Editing a minibinder against a Kalanchoe pectinesterase inhibitor domain protein

Target, a pectinesterase inhibitor domain-containing protein from Kalanchoe fedtschenkoi: MSPLLKLSSALTALLLLHVCTSAHFSLAISDQQIQQICACTNANITNGCIQFLTDADGFKSAPDVKKLAPLVIGILSDTVNETSNYTNYLKKGKSDKGDDKLGKLYIGCAELYDRASAEVHVALEAAKAGNVAVAKDQLEESREDVHDCLIGARELNVTDASYLPARNEIVEALLDIATCVIKFAS

Starting binder, 63 residues: MTMKEFAKKKGLSREEAYEFEKTLFEILKKKGRMPFPRNTPRSVTDEELEEAYKEFKERKKNE

Predicted structure:
């Protein structure tokens, strides 16, 4: 082989190594990373977590977990906002039904979801800015607020036949997923 | 199609949309699925939306 061909082969190998290294750093979130994140969630939602993180457009395009976090928290924020609107709708209906226990529940839940909405919004902006510590703290505050609403019917010894119990379950699952995503972004 | 788009297409009032979404949640939960965020196209199928709508209408008839 001529000296030029040997030099060209070495340069080609070096370029291929550089391209492979660059492609490696540009790789999207893997199925293994999704499984690791979702193993952090409560066992009853782990399969739903895997489906959620796999199926949403744009999630598999995130280059790493830090970039995934604001996508997940964004959906959580939308869901918390919609639930806050729903609790305010329920609160307005309480005077027409005359049930003091349900009225007390819905007033309390509306306040808790108003706080949770603000806390998740701060968490979202922090996650977008790469401030994992602030995002984590605000998600924990929001989880406490949502949990307090969730247990409210039991504490008041009232049966709640509205959509609120189902919405609490969805929000709590999204908070668990978002908290686990933030853990792996740290 | 999202739950929100489907409810709008069917002309559901705000109250009807809440009851439809509750019905959809119950159907999906029986299937072992979580209806994560109603605004993502992949959270539900069109078949599931139609199934929930039929059940919602049946419940409304029996009110």
């Amino acid at each position: 082989m001529s000296p030029l061909l040997k030099l060209s082969s070495a340069l080609t190998a070096l370029l291929l190594l550089h391209v492979c290294t660059s492609a490696h750093f540009s790789l999207a979130i893997s199925d293994q990373q999704i499984q690791q994140i979702c193993a952090c969630t409560n066992a009853n939602i782990t399969n739903g977590c895997i489906q959620f993180l796999t199926d949403a457009d744009g999630f598999k395009s995130a280059p790493d977990v830090k970039k995934l976090a604001p996508l997940v928290i964004g959906i959580l924020s939308d869901t918390v906002n919609e639930t806050s609107n729903y609790t305010n709708y329920l609160k307005k209906g309480k005077s027409d039904k005359g049930d003091d226990k349900l009225g007390k529940l819905y007033i309390g839940c509306a306040e808790l979801y108003d706080r949770a909405s603000a806390e998740v919004h701060v968490a979202l902006e922090a996650a977008k800015a790469g401030n994992v510590a602030v995002a984590k703290d605000q998600l924990e505050e929001s989880r406490e607020d949502v949990h307090d609403c969730l247990i409210g019917a039991r504490e008041l010894n009232v049966t709640d036949a509205s959509y609120l119990p189902a919405r609490n379950e969805i929000v709590e699952a999204l908070l668990d997923i978002a908290t686990c995503v933030i853990k792996f972004a740290s | 199609m999202t739950m929100k788009e489907f409810a709008k297409k069917k002309g559901l009032s705000r109250e009807e949309a809440y009851e439809f979404e509750k019905t959809l949640f119950e159907i999906l939960k029986k299937k072992g699925r979580m209806p994560f965020p109603r605004n993502t196209p992949r959270s539900v199928t069109d078949e599931e939306l139609e199934e929930a709508y039929k059940e919602f209408k049946e419940r409304k008839k029996n009110e």

The site is mostly helical. The binder's second helix lies along target Tyr86, Tyr89, Tyr163 and Ile170, with salt bridges to Arg167 and Glu169. The binder loop that follows reaches a hydrophobic patch around target Phe52 and Leu174, as well as the acidic Asp55 and Glu82. All complexes here are modelled, and all outcomes are predictions, not measurements. Each trial edits the best design so far, called the parent.

Trial 1. The thing to know about F25Q is that it weakens the predicted interaction. Phe25, in the binder's second helix, rests against target Ala166 and Ile170. Glutamine keeps Ile170 and trades Ala166 for Tyr163, but a polar amide probably covers this nonpolar surface less well than a ring. Phe25 stays.

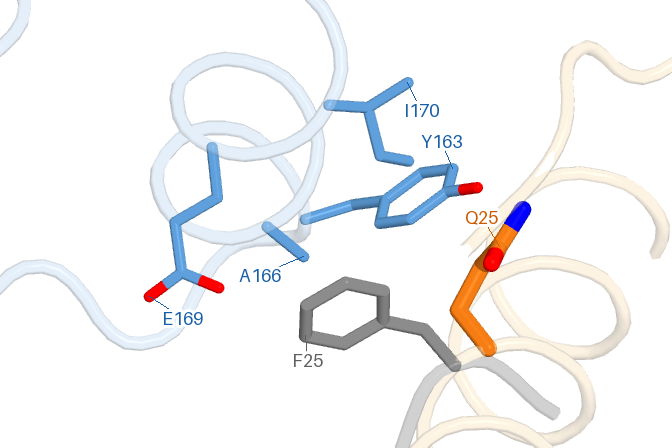
F25Q, with the old side chain in gray, the new one in orange, and target Tyr163, Ala166, Glu169 and Ile170 in blue. The close-ups each come from a single predicted structure, whose polar contacts are dashed; a bond that most other predictions lack is treated as absent in the text.

Trial 2. The modelled interface for Y18F is worse than the parent's. Either ring on the second helix lies against target Tyr86 and Tyr89. Farther away, binder Phe36 loses target Leu174 and Ile177, while binder Met34 picks up Ile177. The hydroxyl seems to matter, though the local contacts do not show why. The edit is dropped.

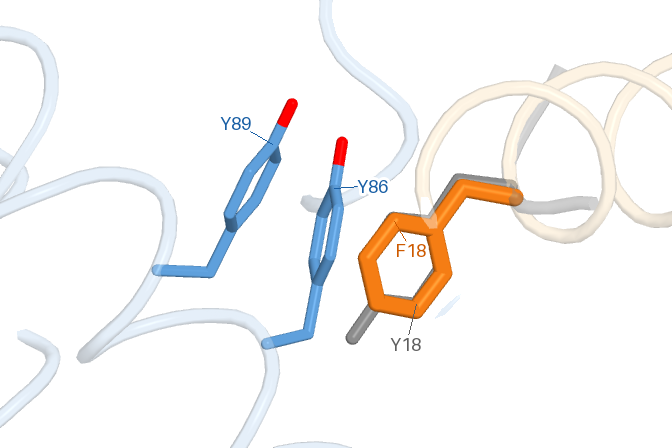
Y18F beside target Tyr86 and Tyr89.

Trial 3. In the R38Q variant, the binder's predicted hold on the target is stronger. Arg38, in the binder loop, forms a salt bridge with target Glu82 but also sits near the positive Arg167. Glutamine only brushes these two, along with Thr79 and Tyr163. Relief from repulsion plausibly outweighs the loss of the bridge and of some neighboring loop packing. This variant becomes the parent.

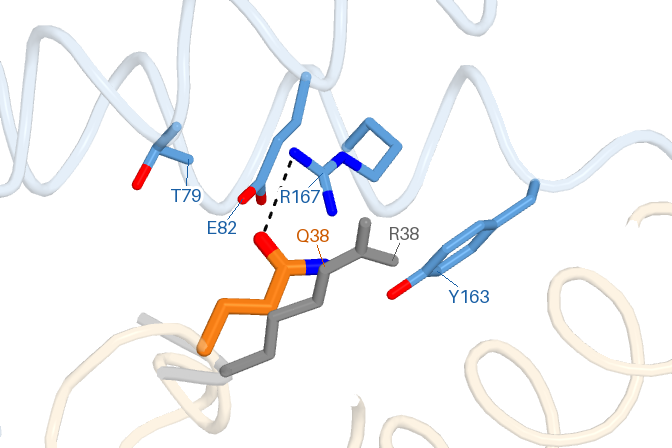
R38Q among target Thr79, Glu82, Tyr163 and Arg167.

Trial 4. N39T leaves the predicted interaction about where it is. Binder Asn39, hydrogen-bonded to target Glu82 at the start, only grazes Ile75 and Asp78 in the current parent, so there may be little to lose. Threonine finds no lasting partner, and binder Pro41 comes off target Asp57. The parent stands.

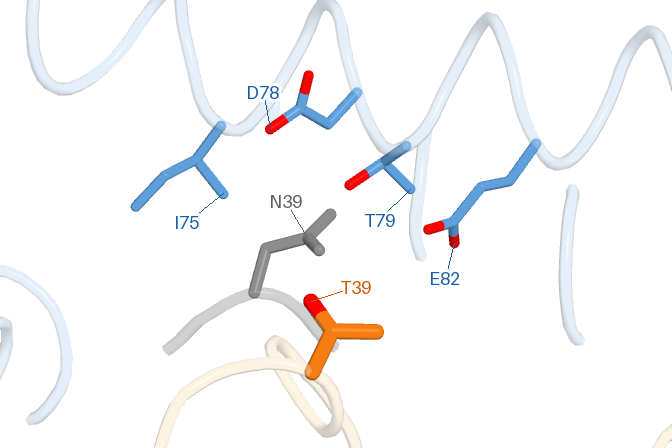
N39T with target Ile75, Asp78, Thr79 and Glu82.

Trial 5. For Y18R, the computed interface is far worse than the parent's. The variant cannot be placed reliably on the target, so its contacts are unknown. A flexible, charged side chain is presumably a poor substitute for the ring that lies against target Tyr86 and Tyr89. Tyr18 stays.

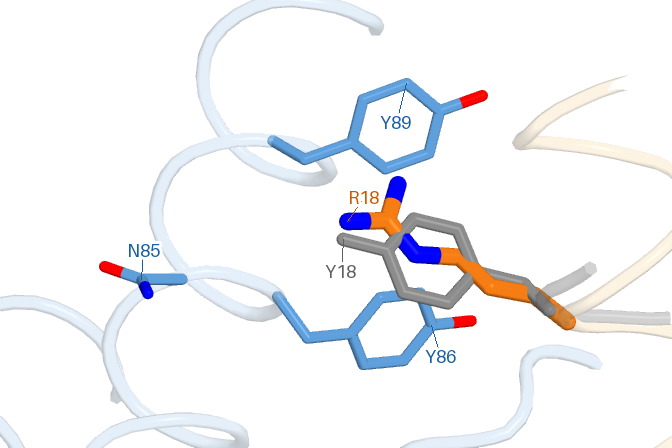
Y18R with target Asn85, Tyr86 and Tyr89.

Trial 6. With P35L, the binder's hold is predicted to be stronger. Proline at this loop position skims target Ile170, and leucine makes similarly light contact with Ile170 and Tyr163. The new packing is elsewhere: binder Glu15 meets target Tyr89, and binder Phe36 regains target Gly48. Replacing the rigid proline may let the binder settle differently. The edit is carried forward.

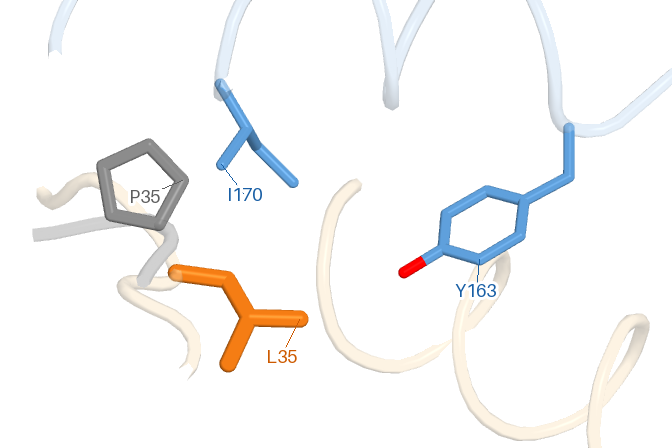
P35L near target Tyr163 and Ile170.

Trial 7. Together, Y18F, P37Y and R42M greatly weaken the predicted interaction. Binder Pro37 fits against target Thr79, Ile170 and Leu174, whereas tyrosine hardly reaches Ile170. Met42 gives up the arginine's faint contact with target Asp55, and Phe18 keeps both target tyrosines. Lost proline packing is a plausible cost, but Y18F is already unfavorable alone and the shares cannot be separated. None is kept.

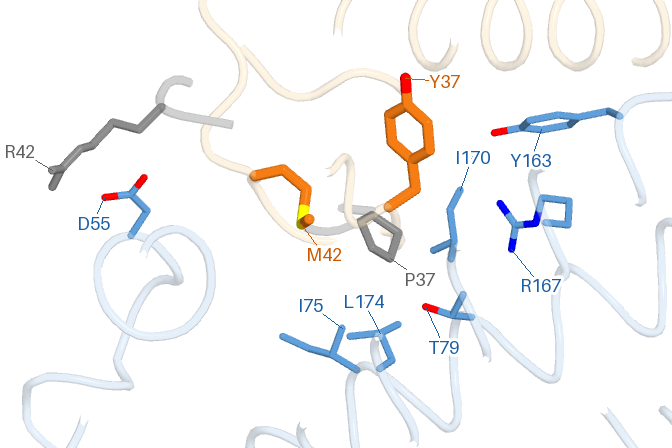
P37Y and R42M with target Asp55, Ile75, Thr79, Tyr163, Arg167, Ile170 and Leu174.

Trial 8. The modelled interface for R14I is about equal to the parent's. Arg14, on the second helix, now only grazes target Tyr89, and isoleucine has no stable contact. Binder Pro37 and Thr40 gain packing with target Ile75 and Ala56 respectively, without evident benefit. The parent is retained.

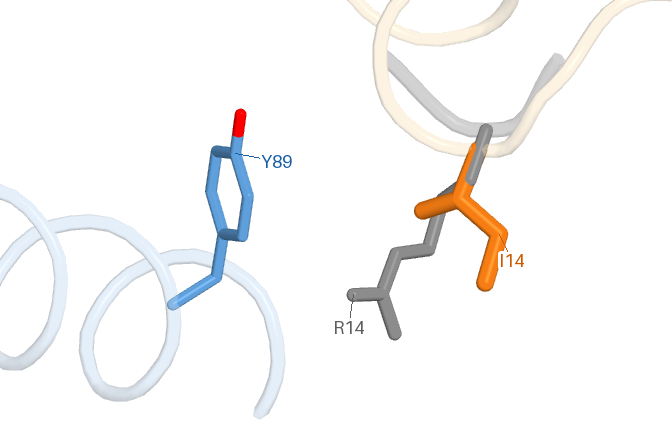
R14I with target Tyr89.

Trial 9. In the variant with K22L, F25N and K29H, the predicted hold is far weaker. In the parent, Lys22 hydrogen-bonds to the backbone of target Ala161 and lies along Ser162 and Tyr163. Binder Phe25 covers target Ala166, Glu169 and Ile170, and binder Lys29 pairs with Glu169. The variant has no trustworthy placement. Removing a hydrogen-bond donor, a ring and a charge pair from one helix face probably unseats it, though no single edit can be blamed. All are dropped.

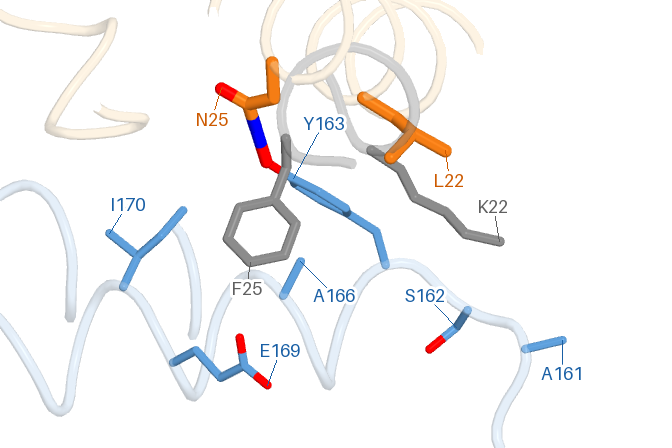
F25N and K22L with target Ala161, Ser162, Tyr163, Ala166, Glu169 and Ile170.

Trial 10. The thing to know about M3L, N39Q and P41S is that together they strengthen the predicted interaction. Binder Asn39 has no steady partner by now, while Gln39 hydrogen-bonds to the backbone of target Phe52 and nestles against Phe52 and Ala56. Binder positions 3 and 41 have no lasting contact before or after. Elsewhere, binder Glu21 gains a salt bridge to target Arg167, and the backbone of binder Met34 bonds to target Gln51. Glutamine's extra reach is a likely explanation, but it is not tested alone. All three edits enter the parent.

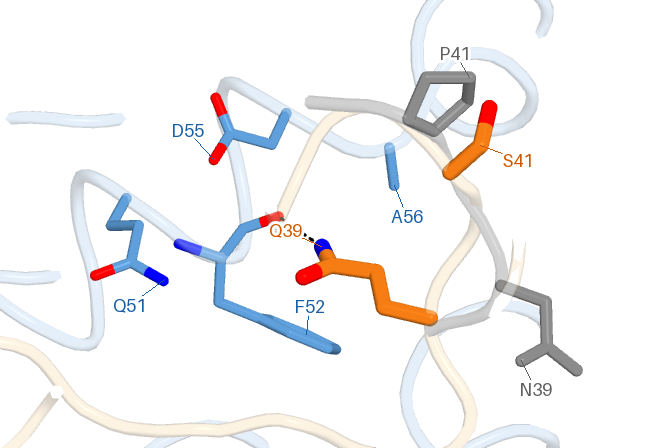
N39Q and P41S with target Gln51, Phe52, Asp55 and Ala56.

Trial 11. For R14A, E15G and L35A, the computed interface is much worse than the parent's. Ala14 loses a light contact with target Asn85, Gly15 only skims Tyr89 where glutamate packs, and Ala35 no longer reaches Tyr163. Binder Met34 shifts from target Gln51 and Ile170 to Ile45, and binder Phe36 leaves target Gly48. Smaller side chains and a helix-loosening glycine could both contribute. The set is discarded.

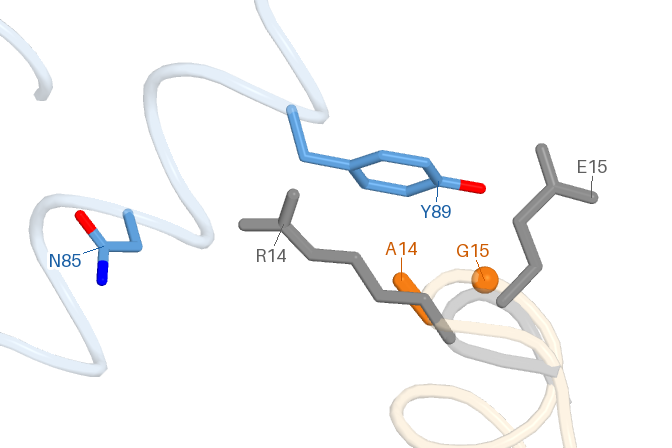
E15G and R14A with target Asn85 and Tyr89.

Trial 12. In the R14Q variant, the expected hold is essentially unchanged. The glancing contact with target Asn85 goes, as does the bond from binder Met34 to target Gln51. As with isoleucine, this suggests that position 14 contributes little. The parent stands.

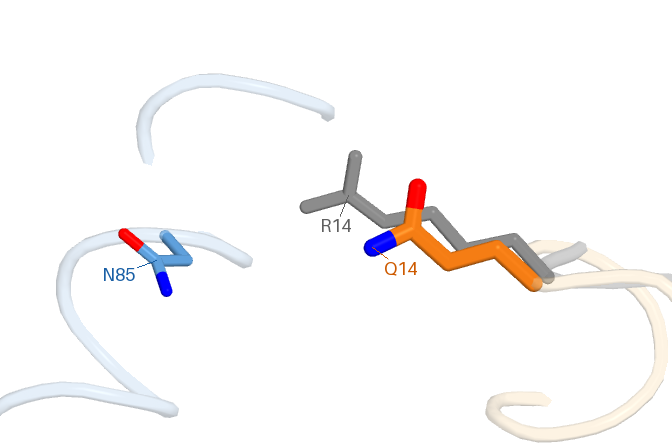
R14Q with target Asn85.

Trial 13. Combining Y18F, K29R and R33Y sharply weakens the predicted interaction. Phe18 keeps target Tyr86 but loses Tyr89. Arg29 preserves the bridge to target Glu169, and Tyr33, like the arginine it replaces, just brushes target Gln51. Binder Met34 loses target Gln51 and Ile170, although other contacts appear, including a bridge from binder Lys4 to target Glu82. Y18F probably contributes, but these mixed changes do not explain the size of the drop. None is kept.

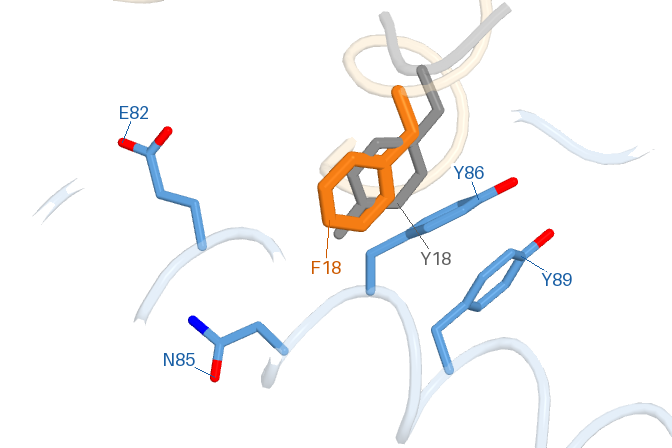
Y18F with target Glu82, Asn85, Tyr86 and Tyr89.

Trial 14. The modelled interface for R42E is worse than the parent's. Binder Arg42 lightly touches target Asp55 and Asp57, while glutamate makes no steady contact and may be repelled by these acids. The bond from binder Met34 to target Gln51 also goes, and added packing by binder Phe36 does not compensate. Arg42 stays.

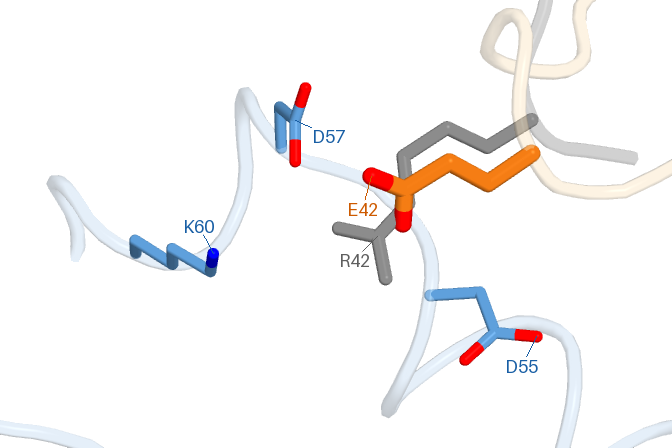
R42E with target Asp55, Asp57 and Lys60.

Trial 15. With K22R, the predicted hold is about the same. Arginine loses target Ser162 but keeps the hydrogen bond to the Ala161 backbone and the packing against Tyr163. Either long, positive donor appears to serve here. The parent keeps Lys22.

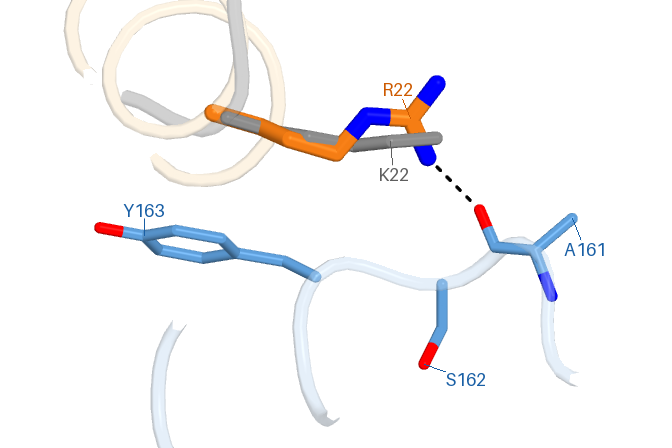
K22R beside target Ala161, Ser162 and Tyr163.

The best design comes from trial 10 and carries M3L, P35L, R38Q, N39Q and P41S. Its interface is confidently modelled and is predicted to be far better than the starting one.

Final binder: MTLKEFAKKKGLSREEAYEFEKTLFEILKKKGRMLFPQQTSRSVTDEELEEAYKEFKERKKNE

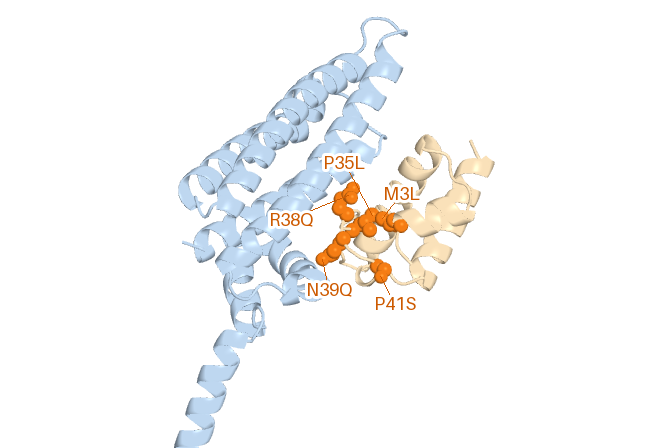
The whole final complex, with the target in pale blue, the binder in pale orange and the side chains that differ from the start as orange spheres.

Along the binder's second helix, the predictions favor tyrosine at 18 against target Tyr86 and Tyr89, a hydrophobic ring at 25 over target Ala166 and Ile170, and lysine or arginine at 22 for the target's Ala161 backbone. The best model also pairs binder Glu21 and Lys29 with target Arg167 and Glu169, and lays binder Glu15 on target Tyr89, though none of these is tested alone.

In the binder loop, they favor leucine at 35 and neutral glutamine at 38, with Met34, Phe36 and Pro37 covering target Phe52, Ile170 and Leu174. Glutamine at 39, reaching the target's Phe52 backbone, is favored as part of a group of edits. Binder position 14 tolerates both isoleucine and glutamine. The predictions argue against phenylalanine or arginine at 18, a polar amide at 25, a positive charge at 38 beside target Arg167, and a negative charge at 42 near target Asp55 and Asp57.